# Side-chain replacements in a minibinder against a putative Xanthomonas toxin

The surface covered by the binder, on a putative toxin from Xanthomonas, ran from charged strand residues across lysine- and arginine-bearing loops to neighbouring helices.

Target sequence: MASEIRVLDAIGEVKNTEKIVTSHGSTIPDFQNVRQVGEIKDTKRVSDTAQLKAQREHANNTGRDHVVVTGENTKVSKTVEQQSKVIRRDDLGPLK

Starting binder, 92 residues: GFSPAARRKIARVARFIAANLDRIFRRFDYRLRRLGLTAESNRYQDYSTQAAFEYVLDELGLPEDEDDDVDEAIMNLMYDGMVEWNRRAAAA

Backbone model:
Amino acid sequence: MASEIRVLDAIGEVKNTEKIVTSHGSTIPDFQNVRQVGEIKDTKRVSDTAQLKAQREHANNTGRDHVVVTGENTKVSKTVEQQSKVIRRDDLGPLK
Amino acid sequence: GFSPAARRKIARVARFIAANLDRIFRRFDYRLRRLGLTAESNRYQDYSTQAAFEYVLDELGLPEDEDDDVDEAIMNLMYDGMVEWNRRAAAA
Repeated sequence: MASEIRVLDAIGEVKNTEKIVTSHGSTIPDFQNVRQVGEIKDTKRVSDTAQLKAQREHANNTGRDHVVVTGENTKVSKTVEQQSKVIRRDDLGPLK
Repeated sequence: GFSPAARRKIARVARFIAANLDRIFRRFDYRLRRLGLTAESNRYQDYSTQAAFEYVLDELGLPEDEDDDVDEAIMNLMYDGMVEWNRRAAAA
């Protein structure tokens, strides 16, 4: 939770509360503006789950980039690396 | 495709999740809700599935796989299990 607030502030975004609805289900992306829809992943792994598939579909349908913000050492799904903009930050885990 | 051995490992994990759904996910739900998170939160979903991954592999005596794609498939099983557990909990 604290890392979410820190990263949103650092990238100049406010917390998004709008639910998006897609063929992959509904999700509430961490941030959304006219150019981007995205998620902050302070986790060891990022998988191409329904949550991220939904965001990517929404991004594609609305002319936005899908952005996933991760740690430097996060293991990220090949599909996510290929189909989304992955931004790595040294202030997100895992530390090693 | 996965090798036959990888397929058997993934299937073993899937069967364990199906048989132990509540044992795997209930306590993570409790902890996350105490932090003010709900199952619709992507942070809830991420932490619950990562914790489940570690728990299930430990319970089955399985290491992380050398092939990251195998572990990705296993992570997706955790996500599906979390969704199913929460669906049942909401219906109860």

All structures and binding effects here were model predictions, and experiments might show otherwise.

The binder approached mainly through its second and third helices. Each candidate was made from the incumbent, the best design up to that point, and compared with it.

## Glu40Met/Glu72Arg

The binder's loop residue Glu40 grazed target Lys19, while Glu72, in helix 3, hydrogen-bonded to the backbone of target Asp48. Checked in silico, the pair looked like a large downgrade and was dropped. The candidate could not be placed reliably on the target. Losing negative charge may have suited this lysine-rich surface poorly, but neither replacement could be blamed alone.

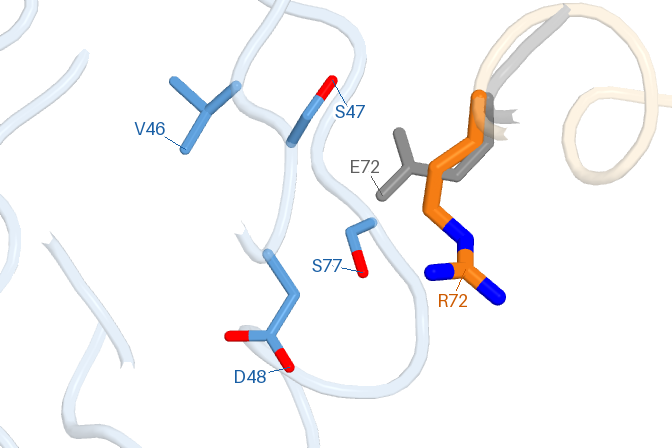
Glu72Arg laid onto the earlier pose, with the old side chain gray, the new one orange and target Val46, Ser47, Asp48 and Ser77 blue. Only one of the repeated predictions is pictured each time, with dashes for its possible hydrogen bonds; only those that persist from model to model count as bonds in the text.

## Thr38Ser

Thr38 sat in a binder loop without any lasting target contact. Set against the incumbent, the variant was a stronger predicted binder and took its place. Serine, a methyl group smaller, also stayed clear of the target. Small shifts elsewhere, such as binder Asp69 settling against target Lys78, did not clearly explain the gain.

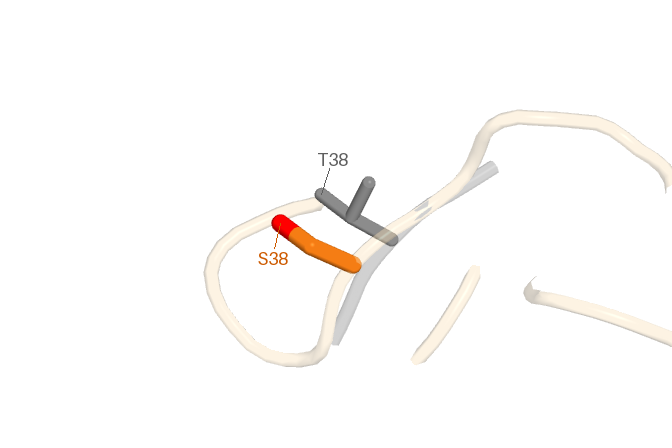
Thr38Ser, with no target residue near enough to draw.

## Asn42Ala

Asn42, in binder helix 2, hydrogen-bonded to target Thr27, Glu39, Gln51 and the Ile28 backbone. The predicted consequence for complex formation was a large loss, so asparagine stayed. Alanine managed only a bond from its backbone to target Gln51. An amide both donates and accepts hydrogen bonds, which this polar site probably required.

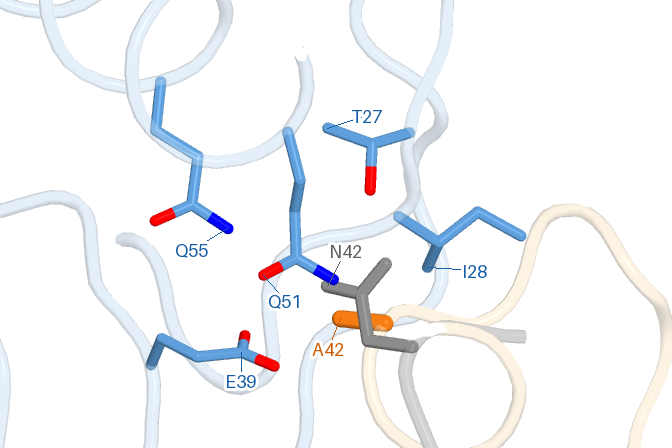
Asn42Ala among target Thr27, Ile28, Glu39 and Gln51.

## Gln45Met/Asn76Asp

Binder Gln45, in helix 2, hydrogen-bonded to target Gln51, and Asn76, in helix 3, rested against target Thr49. Predicted affinity fell sharply, and the incumbent stood. Neither new residue held a contact. Methionine lacks glutamine's amide, and aspartate may have been unwelcome near target Asp48; either could have contributed.

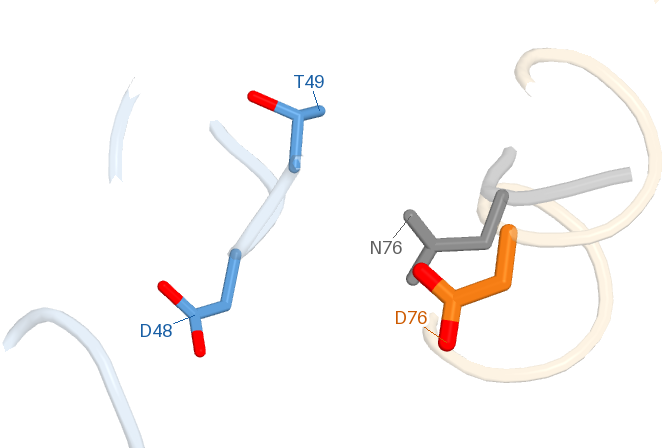
Asn76Asp beside target Asp48 and Thr49.

## Leu37Ile/Glu72Gln

Binder loop residue Leu37 had no stable partner, while the incumbent's Glu72 now hydrogen-bonded to target Ser77. In silico, the pair looked like a major downgrade and was discarded. Gln72 reached target Arg45, Val46, Ser47 and Ser77, but binder Arg43 lost salt bridges to target Asp30 and Glu39. Added local contact apparently did not compensate.

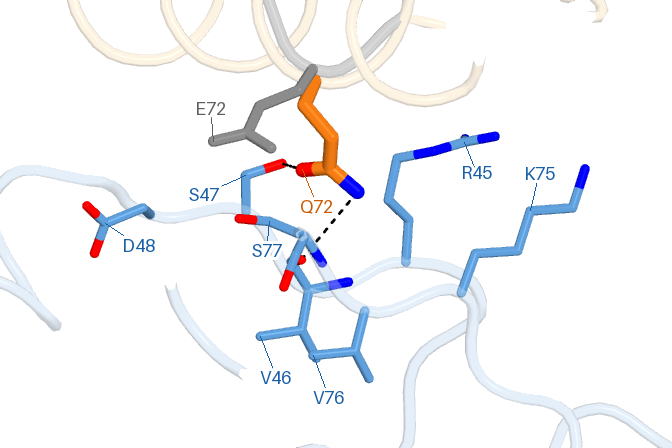
Glu72Gln with target Arg45, Val46, Ser47 and Ser77.

## Asp71Asn

Asp71, in binder helix 3, formed a salt bridge with target Arg45. The variant was a weaker predicted binder than the incumbent and was set aside. Asparagine still lay against the arginine, while binder Asp68 took up the bridge. Because the shape hardly changed, the missing charge was the likely cost.

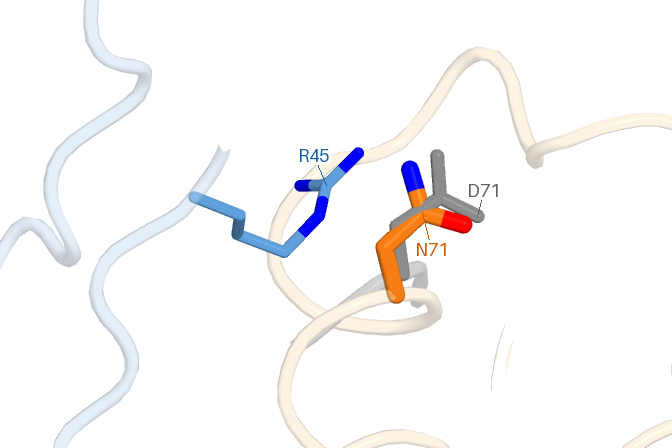
Asp71Asn next to target Arg45.

## Glu40Lys/Asn42Gln

The incumbent's Glu40 formed a salt bridge with target Lys19, and its Asn42 held the network around target Glu39 and Gln51. The computed effect on complex formation was a large loss, and neither replacement was kept. No trustworthy bound arrangement emerged. Lysine may have repelled target Lys19, and glutamine may have been too long for the network.

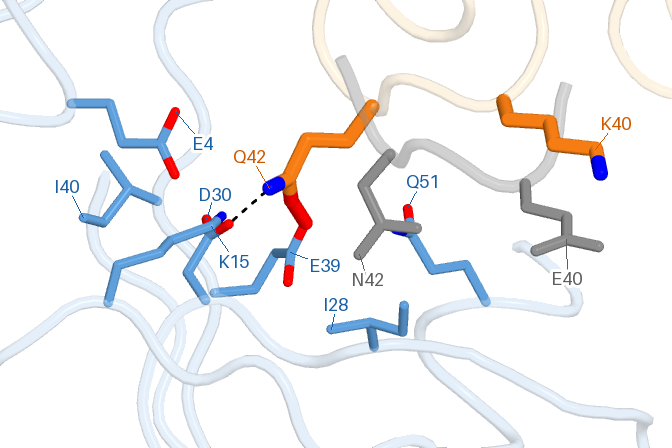
Glu40Lys/Asn42Gln with target Lys15, Ile28, Asp30, Glu39 and Gln51.

## Asp68Gln/Glu72Gln

In binder helix 3, Asp68 paired with target Lys75 and Glu72 hydrogen-bonded to target Ser77. Predicted affinity went down, so both acids remained. Gln68 only brushed target Lys75 and Val76, and Gln72 touched target Ser47 and Ser77 without the hydrogen bond. Neutralizing this stretch plausibly reduced its attraction to the target's lysines.

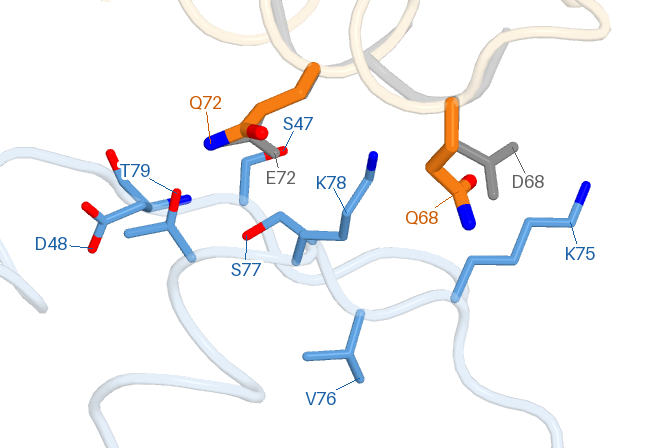
Asp68Gln/Glu72Gln facing target Ser47, Lys75, Val76 and Ser77.

## Arg43Val/Glu72Met

Arg43, in binder helix 2, formed salt bridges with target Glu4, Asp30 and Glu39 and bonded to the Ile40 backbone; binder Glu72 engaged target Ser77. Checked computationally, the pair looked like a severe downgrade and was rejected. Val43 touched only target Met1, although Met72 spread across target Arg45, Ser47 and Lys75 through Ser77. Leaving the acidic cluster without its arginine was a plausible cause, though not tested alone.

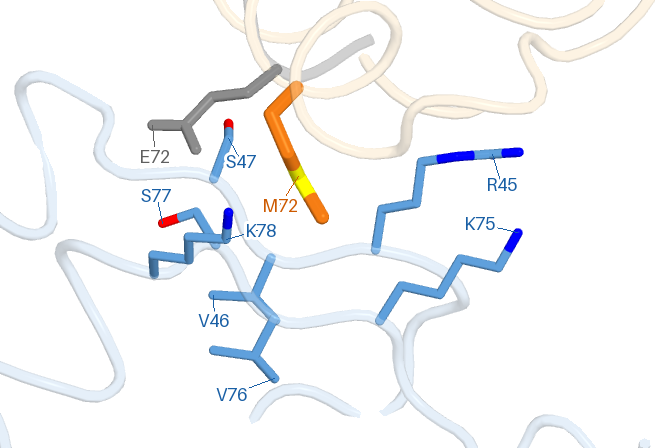
Glu72Met amid target Arg45, Ser47, Lys75, Val76 and Ser77.

## Phe53Trp/Ala73Val

Binder Phe53, in helix 2, lay against target Arg45, while Ala73, in helix 3, had no persistent target contact. The variant was a far stronger predicted binder and became the incumbent. Trp53 stayed on the arginine, and Val73 found no partner. Binder Asp65 gained a bridge to target Arg45 as Asp71 lost its own, and binder Asp68 bonded to the target's Lys78 backbone. Tryptophan's larger, electron-rich ring may have suited the cation better, but valine could also have contributed indirectly.

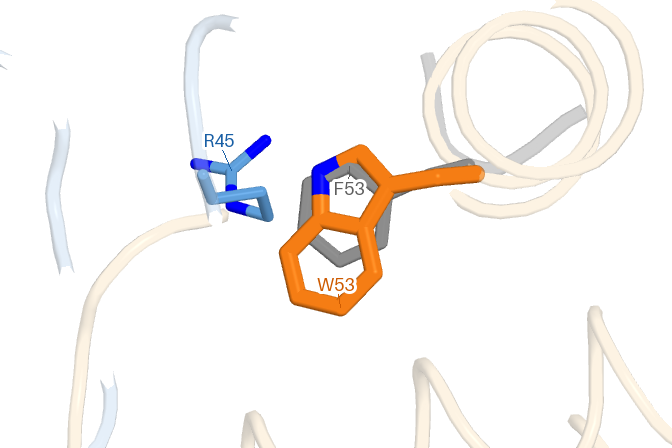
Phe53Trp against target Arg45.

## Asp71Asn in the Trp53/Val73 background

Binder Asp71 now had no regular contact with the target. The predicted consequence of replacing it was a loss in complex formation, and aspartate stayed. Asn71 touched target Arg45, whose salt bridge passed from binder Asp65 to Asp68, and the bond to the target's Lys78 backbone disappeared. The charge at 71 may have helped organize its neighbours even without a direct partner.

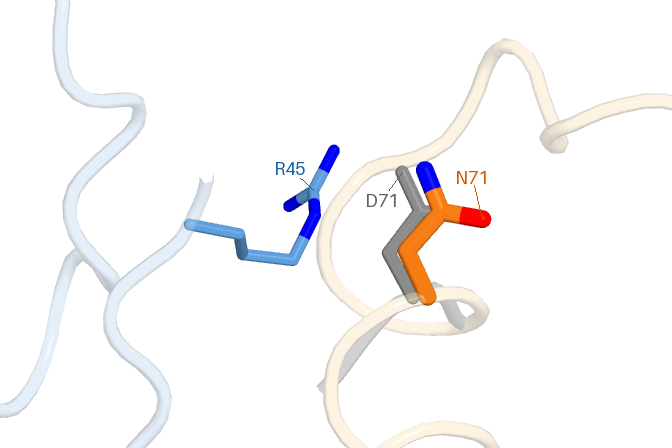
Asp71Asn with target Arg45.

## Asp65Asn/Asp68Asn

Binder loop residue Asp65 bridged to target Arg45 and Lys75, while Asp68 met target Ser77 and the Lys78 backbone. Predicted affinity declined, and the incumbent held. Asn68 preserved its contacts, but Asn65 disengaged, suggesting without proving that the charge at 65 mattered more.

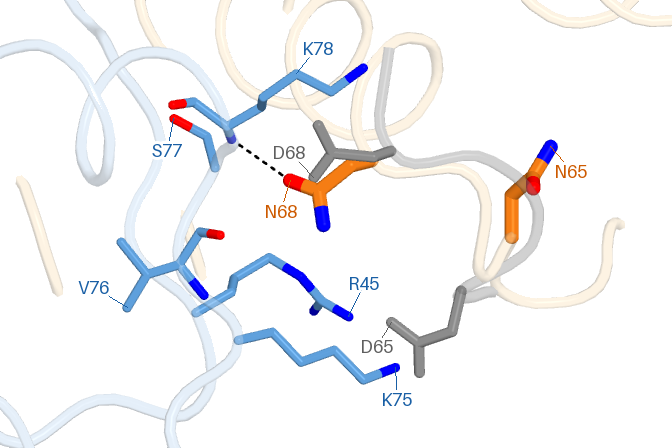
Asp65Asn/Asp68Asn near target Arg45, Lys75, Ser77 and Lys78.

## Tyr79His

Tyr79, in binder helix 3, covered target Thr49, Ala50 and Gln51. In silico, histidine looked like a downgrade and was not adopted. It reached only Thr49 of that patch, probably because its smaller, more polar ring offered less packing surface.

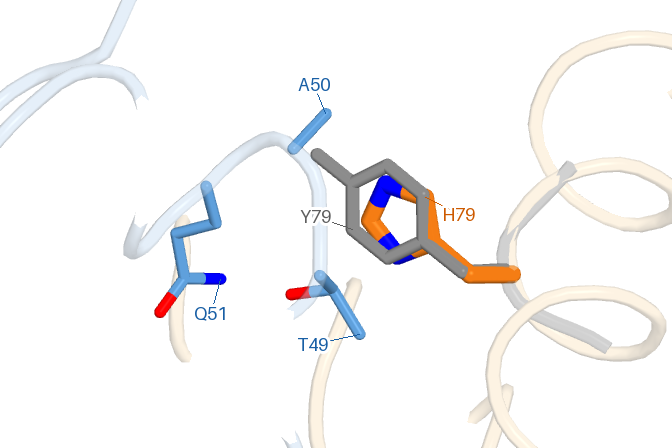
Tyr79His with target Thr49, Ala50 and Gln51.

## Tyr79Leu

The same binder tyrosine, lying over target Thr49 through Gln51, was next changed to leucine. This variant was a much weaker predicted binder than the incumbent and was dropped. Leucine kept no lasting contact, suggesting that hydrophobicity was insufficient without the reach and flat face of a ring.

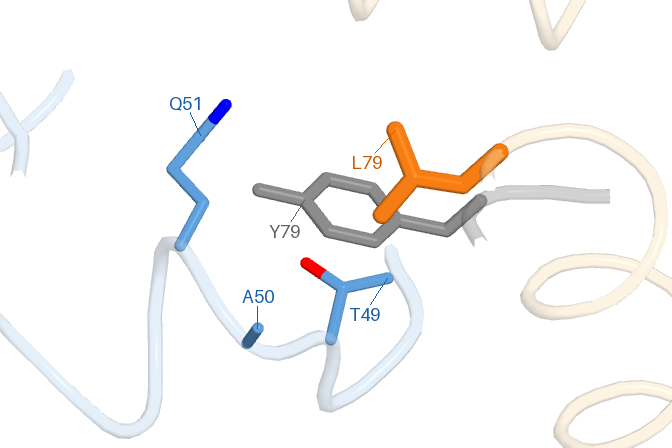
Tyr79Leu with target Thr49, Ala50 and Gln51.

## Asp58Arg/Tyr79Phe

Binder Asp58, in helix 2, had no settled target partner, and Tyr79 covered the patch just described. The modelled effect on complex formation was a gain, and both replacements entered the incumbent. Phe79 retained target Thr49, Ala50 and Gln51, so the hydroxyl appeared dispensable, while Arg58 remained unengaged. The contacts did not reveal which replacement helped, or why.

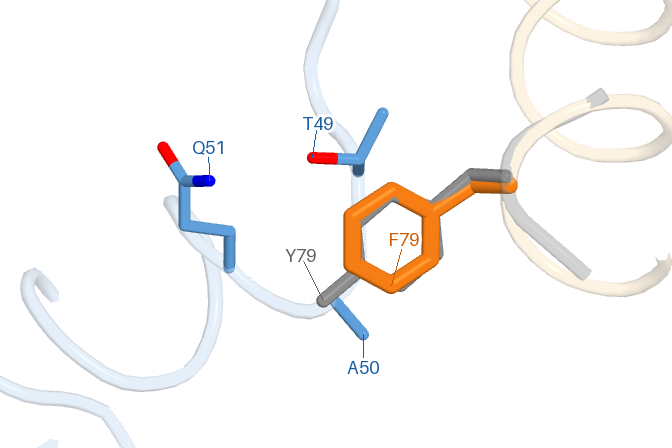
Tyr79Phe with target Thr49, Ala50 and Gln51.

## Gln45Tyr/Asp68Tyr

Binder Gln45 hydrogen-bonded to target Gln51, and Asp68 lay against target Ser77 and Lys78, bonding to the latter's backbone. Predicted affinity dropped steeply, and the pair was discarded. Tyr45 merely skimmed target Gln51, and Tyr68 leaned on target Lys75 instead. The bulky rings probably could not reproduce the hydrogen-bond geometry of the smaller residues.

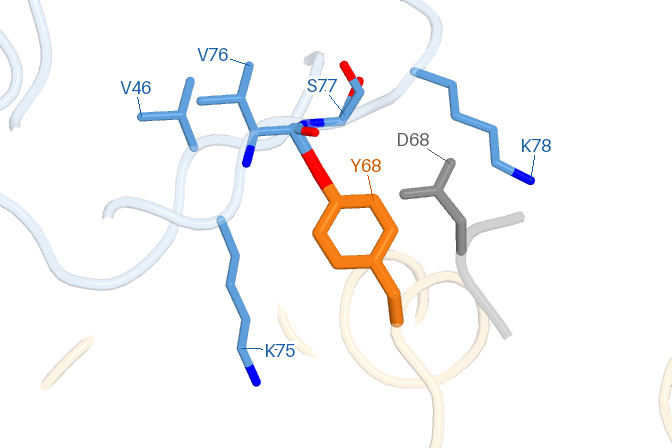
Asp68Tyr beside target Lys75, Val76, Ser77 and Lys78.

## Glu54Arg/Asn76Val

Glu54, in binder helix 2, formed a salt bridge with target Lys44; binder Asn76 bonded to the target's Asp48 backbone and touched Thr49. Checked in silico, the pair looked like a downgrade and was left behind. Arg54 lost the bridge, Val76 made only glancing contact, and binder Trp53 came off target Arg45. Both the charge reversal and the missing amide may have contributed.

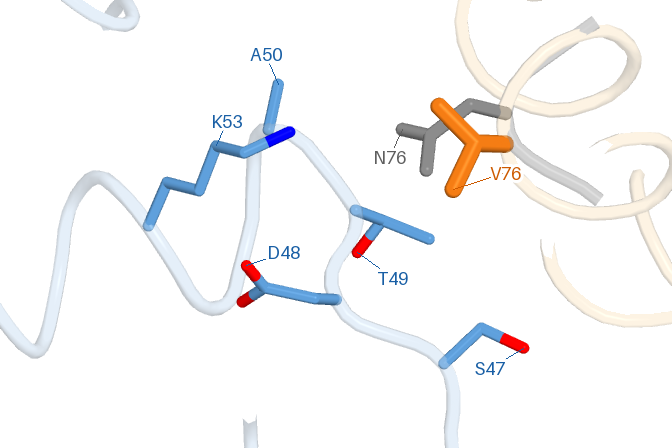
Asn76Val near target Ser47, Asp48 and Thr49.

## Gln50His/Phe79His

Gln50, in binder helix 2, bonded to the backbone of target Arg45, while Phe79 spanned target Thr49 through Gln51. The variant was a far weaker predicted binder, so the incumbent remained. His50 kept the bond and added packing against target Thr43 and Arg45, whereas His79 reached only target Thr49. That retreat echoed Tyr79His, though a cost from His50 could not be excluded.

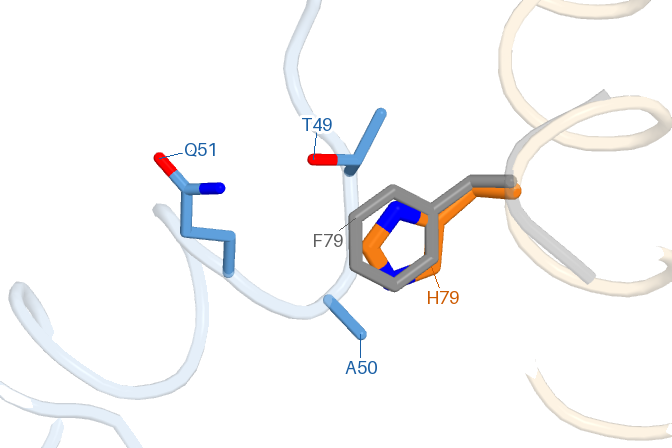
Phe79His with target Thr49, Ala50 and Gln51.

## Asp46Glu

Asp46, in binder helix 2, bridged to target Lys41, touched Thr43 and hydrogen-bonded to Gln51, all close to the target's like-charged Glu39. The predicted consequence for complex formation was a large loss, and aspartate was retained. Glutamate kept the bridge but lost the hydrogen bond, and binder Asp68 lost its bond to target Lys78. The extra methylene probably misplaced the carboxylate in a closely fitted site.

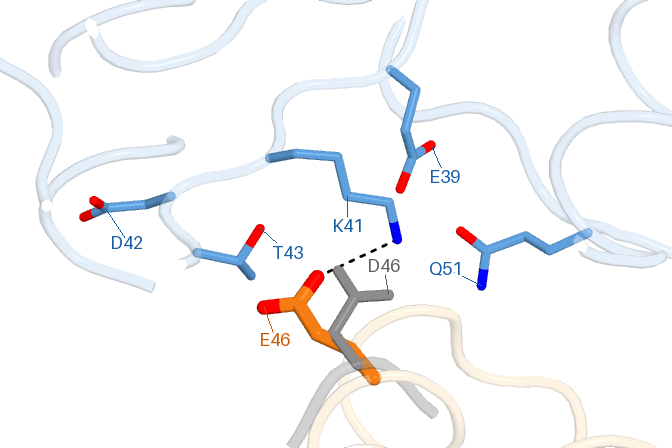
Asp46Glu among target Glu39, Lys41, Thr43 and Gln51.

## Thr38Ser/Phe53Trp/Asp58Arg/Ala73Val/Tyr79Phe

The best design overall carried these five replacements. It had a confidently modelled interface and was predicted to bind far better than the starting design.

Final sequence: GFSPAARRKIARVARFIAANLDRIFRRFDYRLRRLGLSAESNRYQDYSTQAAWEYVLRELGLPEDEDDDVDEVIMNLMFDGMVEWNRRAAAA

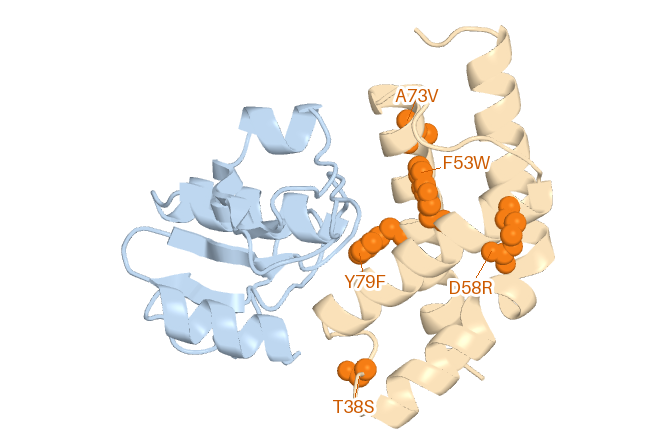
The final complex, with the target pale blue, the binder pale orange and side chains that differ from the start as orange spheres.

## What the predictions favored

At the target's strands and Gln51, the predictions favored precisely sized polar residues on the binder, most clearly Asn42 and Asp46. Paired replacements gave less direct support for binder Arg43 at the acidic cluster and for the amides of Gln45 and Asn76.

Aromatic rings suited two binder positions: tryptophan at 53, tested only alongside Val73, against target Arg45, and phenylalanine or tyrosine at 79, over target Thr49 through Gln51. Around the target's basic loops, the predictions favored keeping binder Asp71 and, less certainly, the acids at 54, 65, 68 and 72.

They argued against neutralizing or reversing those acids, resizing the side chains at 42 and 46, and putting histidine or leucine at 79.